Editing an antibody Fv against a HEPN domain protein

The starting design was an antibody Fv placed against a HEPN domain-containing protein from Streptomycetaceae. All structures and binding outcomes here were computed predictions, and nothing was measured experimentally.

Target: MSSFNEVANLRATEVQVLTEAKKTLGAVYLVGYVVECRLKHFLQLNGIPFPRSGREGHNLRGLWQSTGFTKPYGHPSLFIEHWDTELRYRIALPAGVDAEDLLQGGQQLAGWVATRIRQSGSRAGSRRRRQR

Starting design: VH: QVQLKESGPGLVAPSQSLSITCTVSGFSLTSNDVHWVRQPPGKGLEWLGIIYVSDDKNYDSALMSRLSISKDNSKSQVFLKMNSLQSTDTAMYYCASESLRTRRGMRYWGQGTLVTVSA VL: DVLMTQTPLSLPVSLGDQASISCRSSQIANPNYGDSYLEWYLQKPGQSPKLLIYKISKRFSGVPDRFSGSGSGTDFTLKISGVEAEDLGVYYCFQGYEEYLTFGGGTQLEIK

HC and LC mark the binder's heavy and light chains, and numbering is sequential along each chain. The Fv sat over a target loop, surrounding its Tyr73 with HC His35, Ile50 and Glu98 and LC Leu101. The second HC binding loop held target Lys71, while the LC reached the neighbouring helices.

Candidate 1 had leucine in place of HC Ile50 and serine in place of LC Leu101, both formerly against target Tyr73. Predicted binding was weaker, and the start remained the running best. No reliable pose emerged, though either edit may have loosened the enclosure of that ring.

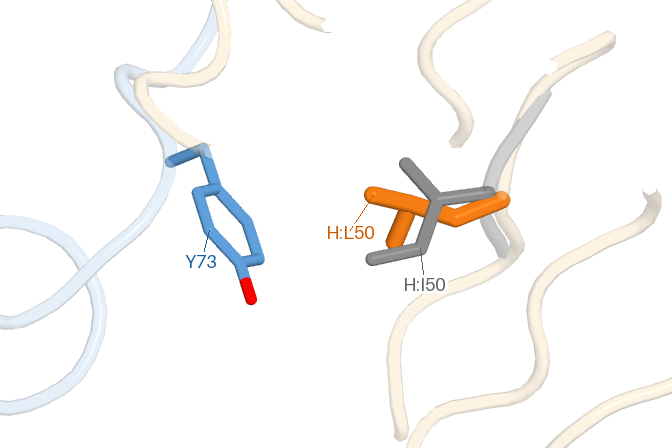
Leucine in place of HC Ile50, overlaid on the earlier pose near target Tyr73, with the old side chain gray, the new one orange and target residues blue. Dashes in these pictures mark polar contacts in a single prediction; only those that persist from model to model count as bonds in the text.

Candidate 2 put aspartate in place of LC Asn30, which had no consistent target contact. Predicted binding was much stronger, making this the running best. The aspartate hydrogen-bonded to target Thr115, and LC Asn32 settled against target Gly111. A carboxylate accepts hydrogen bonds well and may have helped seat this loop.

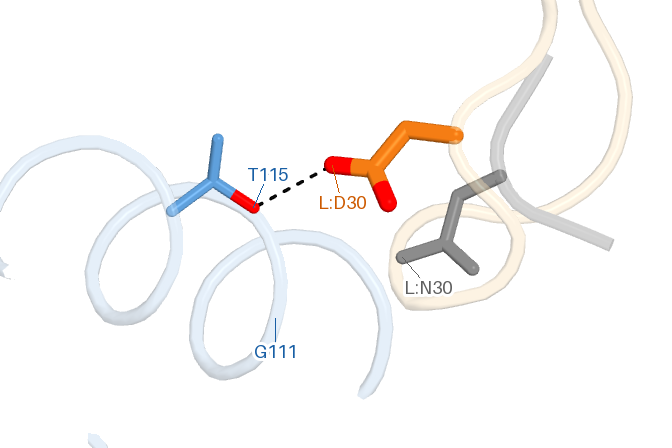
Aspartate in place of LC Asn30, with target Gly111 and Thr115.

Candidate 3 had glycine in place of LC Tyr33, which lay against target Pro76, Gln108 and Trp112, and glutamine in place of LC Glu99, which touched target Thr70 and paired with Arg116. The edits were predicted to destabilize the complex greatly and were dropped. The pose shifted, and glycine made no lasting contact. Glutamine hydrogen-bonded to Thr70 and Arg116 but could not form a salt bridge. Losing the ring, the charge or both probably mattered.

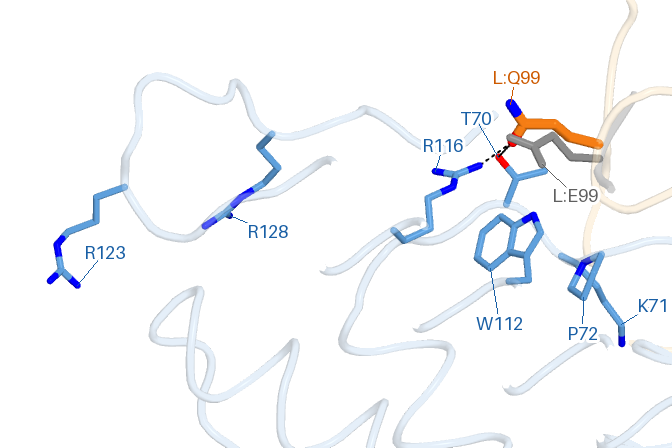
Glutamine in place of LC Glu99, with target Thr70 and Arg116.

Candidate 4 carried phenylalanine in place of HC Tyr52, which touched target Lys71 and Ser77, and glutamate in place of HC Asp56, which lay against Lys71 in a salt bridge. Predicted binding was much weaker, so neither was kept. In a shifted pose, phenylalanine touched only Lys71, and glutamate kept the bridge without the packing. This patch may be sensitive to exact side-chain length and shape.

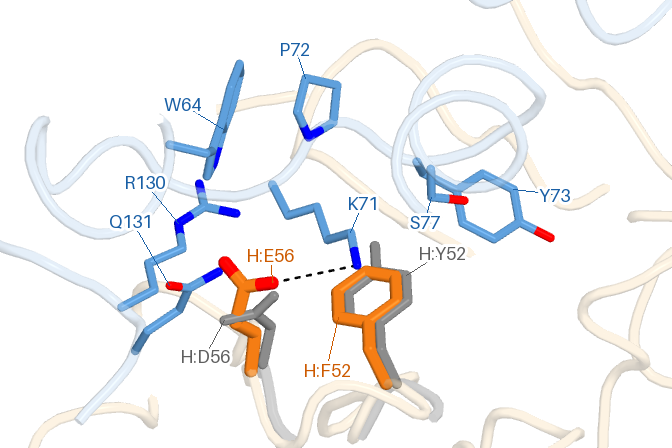
Phenylalanine in place of HC Tyr52 and glutamate in place of HC Asp56, with target Lys71 and Ser77.

Candidate 5 put phenylalanine in place of both HC Leu100, which touched target Glu81, and LC Glu98, which touched target Trp112 and shared a backbone hydrogen bond with Tyr73. The pair was predicted to stabilize the complex and joined the running best. HC Phe100 added target His82, while LC Phe98 kept the backbone bond and nestled among target Pro72, Pro76, Gln108, Leu109 and Trp112. That largely nonpolar patch plausibly suited a ring better than a charge, though either edit could have contributed. The pose shifted, and LC Asp30 lost its bond to target Thr115.

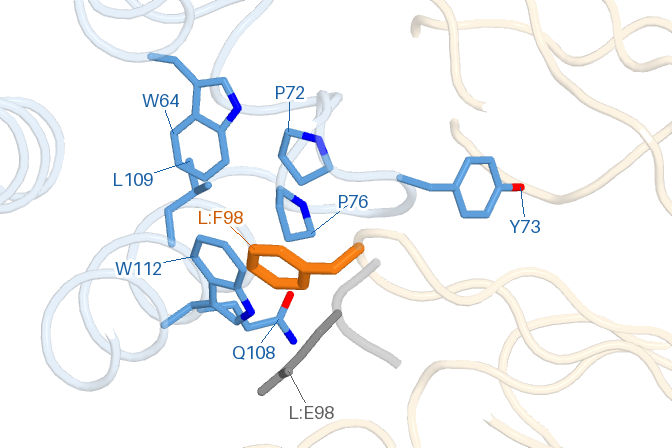
Phenylalanine in place of LC Glu98, with target Pro72, Pro76, Leu109 and Trp112.

Candidate 6 had serine in place of HC Thr102, which grazed target Leu78, Gly96 and Asp101, and glutamate in place of LC Phe98, the occupant of that nonpolar patch. This was expected to hurt badly and was discarded. The pose moved, both new residues made only glancing contact, and HC His35 and Ile50 left target Tyr73. Losing the ring seemed the likelier cause, although it was not tested alone.

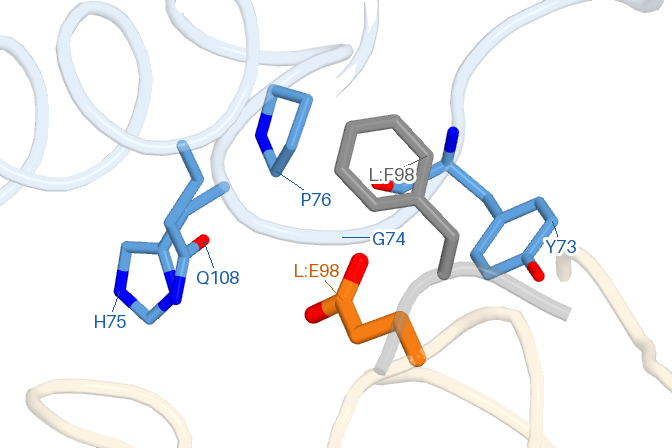
Glutamate in place of LC Phe98, with the old binder overlaid on the new pose near target Tyr73, Pro76 and Gln108.

Candidate 7 put aspartate in place of HC Asn58, which hydrogen-bonded to the backbone of target Lys71. Predicted binding weakened sharply, and the asparagine stayed. The pose was uncertain. Asparagine may have donated a hydrogen bond that aspartate's side chain could not.

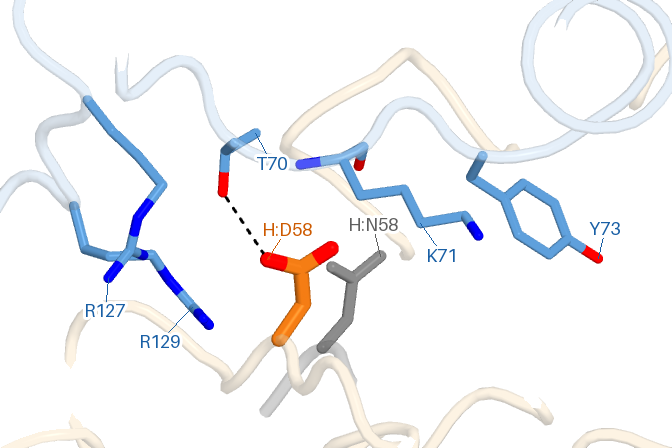
Aspartate in place of HC Asn58, with target Thr70, Lys71 and Tyr73.

Candidate 8 had aspartate in place of LC Gly96, which only brushed target Tyr73. The edit was predicted to destabilize the complex severely and was dropped. There was no dependable pose to inspect, but added bulk or charge may have fitted poorly beside the enclosed tyrosine.

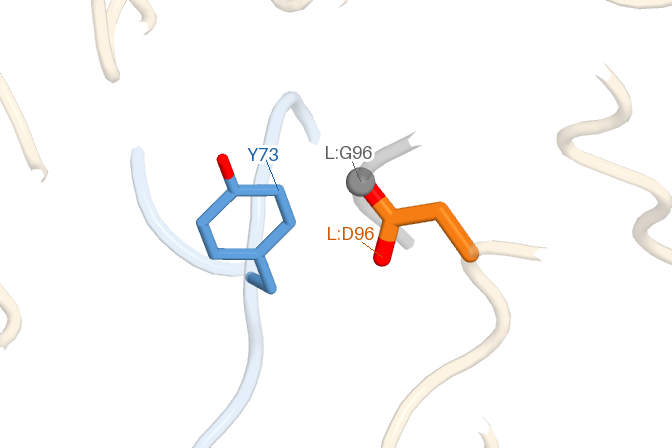
Aspartate in place of LC Gly96, with target Tyr73.

Candidate 9 put alanine in place of LC Lys55, which rested on target His75 and formed a salt bridge with Asp101. This was expected to hurt, so lysine remained. Alanine merely grazed His75, and HC Arg101 lost its hold on target Ala95 and Val97. Lysine's reach and charge probably both served here.

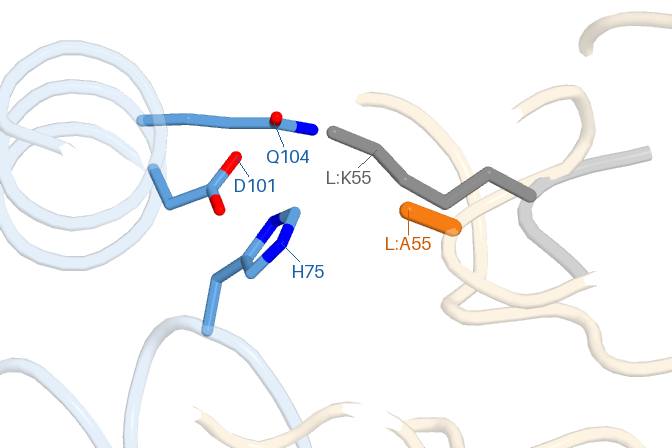
Alanine in place of LC Lys55, with target His75, Asp101 and Gln104.

Candidate 10 had isoleucine in place of both HC Asp56, paired with target Lys71 but near acidic Glu81, and LC Gly96, beside target Tyr73. Predicted binding was far weaker, leaving the running best unchanged. The Fv could not be placed reliably. A lost salt bridge, crowding near Tyr73 or both may have outweighed any relief from charge repulsion.

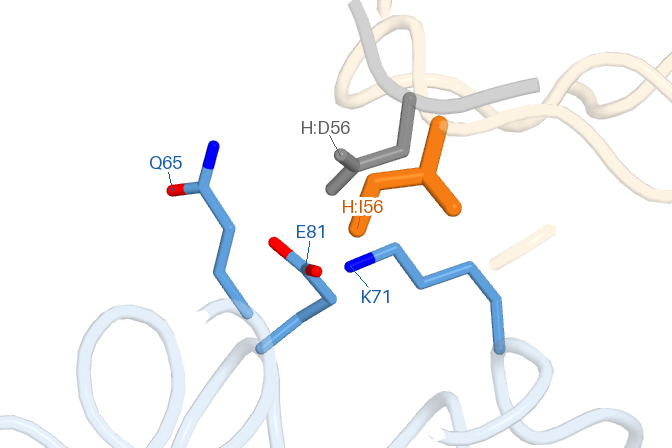
Isoleucine in place of HC Asp56, with target Gln65, Lys71 and Glu81.

Candidate 11 carried serine in place of HC Tyr52, which touched target Lys71, and tryptophan in place of LC Tyr33, which touched target Gln107 and Gln108. Together they were expected to hurt greatly and were set aside. The Fv took a different pose, with serine skimming target Gly74 and tryptophan meeting a patch including target Ala12, Val15 and Val31. The new packing apparently did not compensate for the lost arrangement.

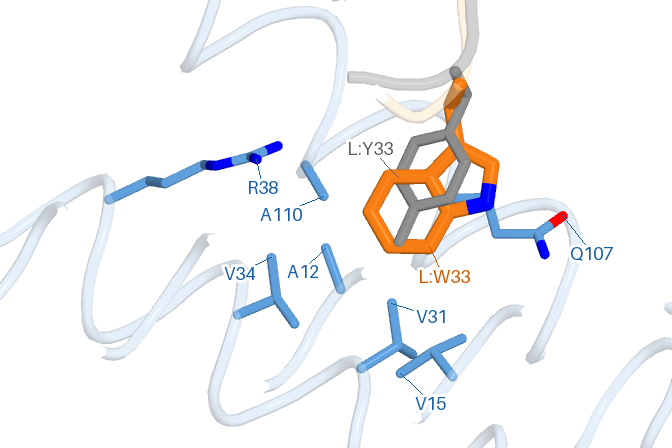
Tryptophan in place of LC Tyr33, with the old binder overlaid on the new pose near target Ala12, Val15 and Val31.

Candidate 12 had methionine in place of HC Ser54 and threonine in place of LC Ser36, which had hydrogen-bonded to target Lys71 and Gln104 respectively. Predicted binding was stronger, and this became the running best. Methionine lay against target Arg61 and bonded to it through the backbone, while threonine had no regular contact. HC Arg103 also gained a salt bridge with target Glu81. The contacts suggested a benefit from flexible packing along Arg61, but the two edits were not separated.

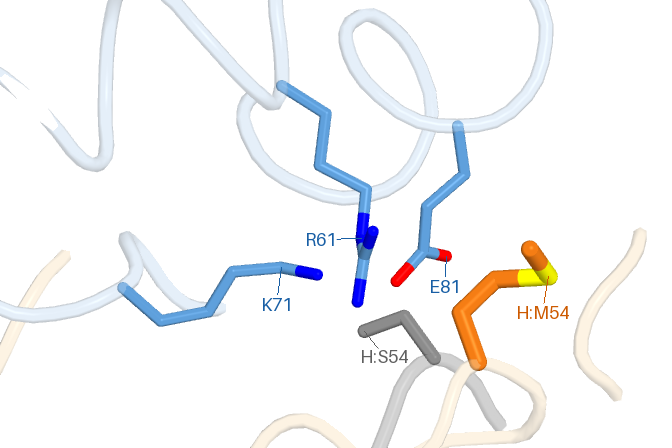
Methionine in place of HC Ser54, with target Arg61, Lys71 and Glu81.

Candidate 13 put aspartate in place of HC Met54, which rested on target Arg61. It was predicted to destabilize the complex, and methionine stayed. Aspartate paired with target Lys71, while HC Asp56 lost its bridges to Arg61 and Lys71. The new acid seemed to compete with its neighbour.

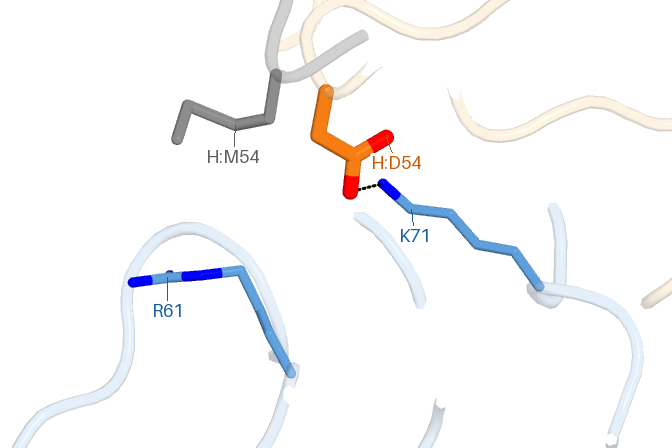
Aspartate in place of HC Met54, with target Arg61 and Lys71.

Candidate 14 combined aspartate in place of HC Met54, the contact for target Arg61, with serine in place of LC Asp35, which had no stable partner. Predicted binding was weaker, and neither was retained. Serine grazed target Gln104. The aspartate bridged target Arg61 and Lys71 but sat near Glu81, and HC Asp56 again lost both bridges. Relocating those bridges probably offered little in exchange for the methionine.

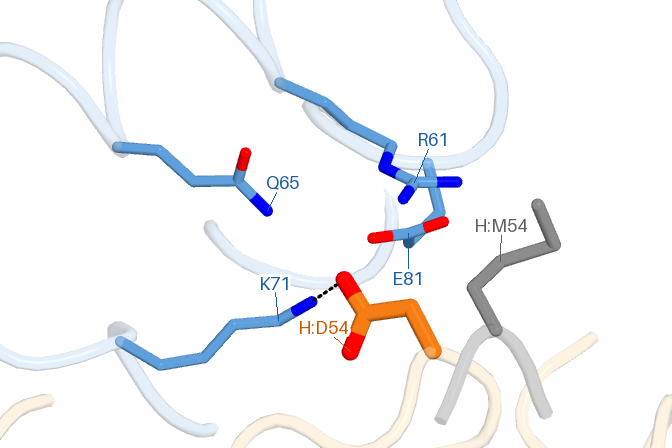
Aspartate in place of HC Met54, with target Arg61, Lys71 and Glu81.

Candidate 15 had aspartate in place of HC Met54, beside target Arg61, and leucine in place of HC Arg103, which touched target Tyr73 and Gly74 and bonded to Ser77 and Glu81. The combination was expected to hurt and was dropped. Aspartate paired with target Lys71, and leucine touched target Gly74 and His75 without arginine's polar bonds. Since aspartate alone had already weakened predicted binding, leucine's share was unclear.

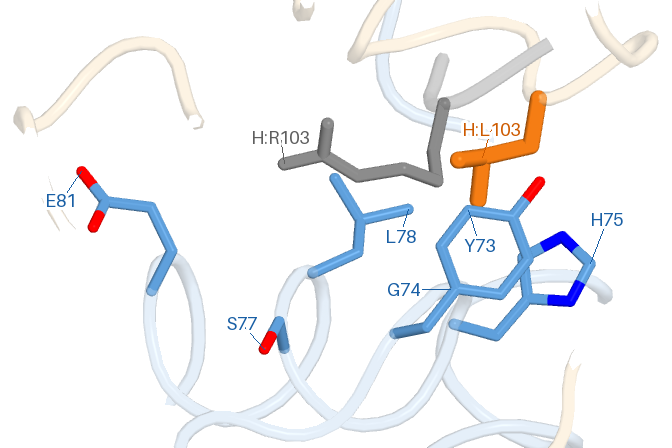
Leucine in place of HC Arg103, with target Gly74, His75, Ser77 and Glu81.

The overall best was candidate 12, with much stronger predicted binding than the start and a confidently modelled interface. It had acquired HC Met54 and Phe100 and LC Asp30, Thr36 and Phe98.

Final design: VH: QVQLKESGPGLVAPSQSLSITCTVSGFSLTSNDVHWVRQPPGKGLEWLGIIYVMDDKNYDSALMSRLSISKDNSKSQVFLKMNSLQSTDTAMYYCASESFRTRRGMRYWGQGTLVTVSA VL: DVLMTQTPLSLPVSLGDQASISCRSSQIADPNYGDTYLEWYLQKPGQSPKLLIYKISKRFSGVPDRFSGSGSGTDFTLKISGVEAEDLGVYYCFQGYFEYLTFGGGTQLEIK

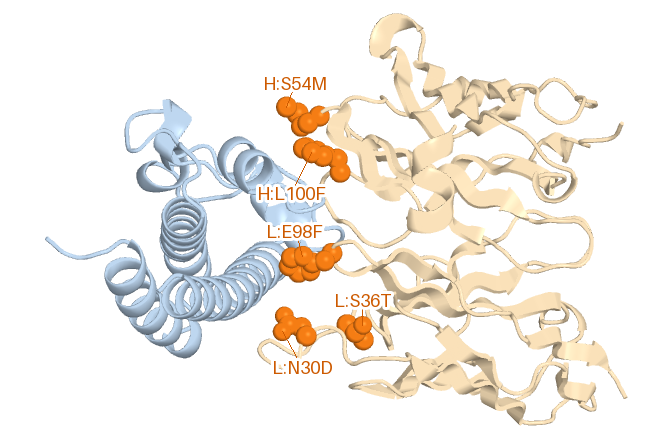
The final complex, with the target pale blue, the binder pale orange and side chains differing from the start as orange spheres.

The predictions favored a binder that enclosed target Tyr73 with HC His35, Ile50 and Glu98 and LC Leu101, and held target Lys71 with a tyrosine at HC 52, a short acid at HC 56 and an amide at HC 58. They favored aromatic rings, introduced together, at LC 98 for the patch around target Trp112 and at HC 100 beside target His82. Aspartate at LC 30 was favored on its own, although its hydrogen bond did not persist. Methionine suited HC 54 beside target Arg61, and basic side chains at LC 55, HC 103 and HC 104 met the target's acids. The predictions argued against aspartate at HC 54 or 58, replacing the glycine at LC 96 and shortening LC Lys55. Paired edits that removed the tyrosine at HC 52 or LC 33 were also disfavored.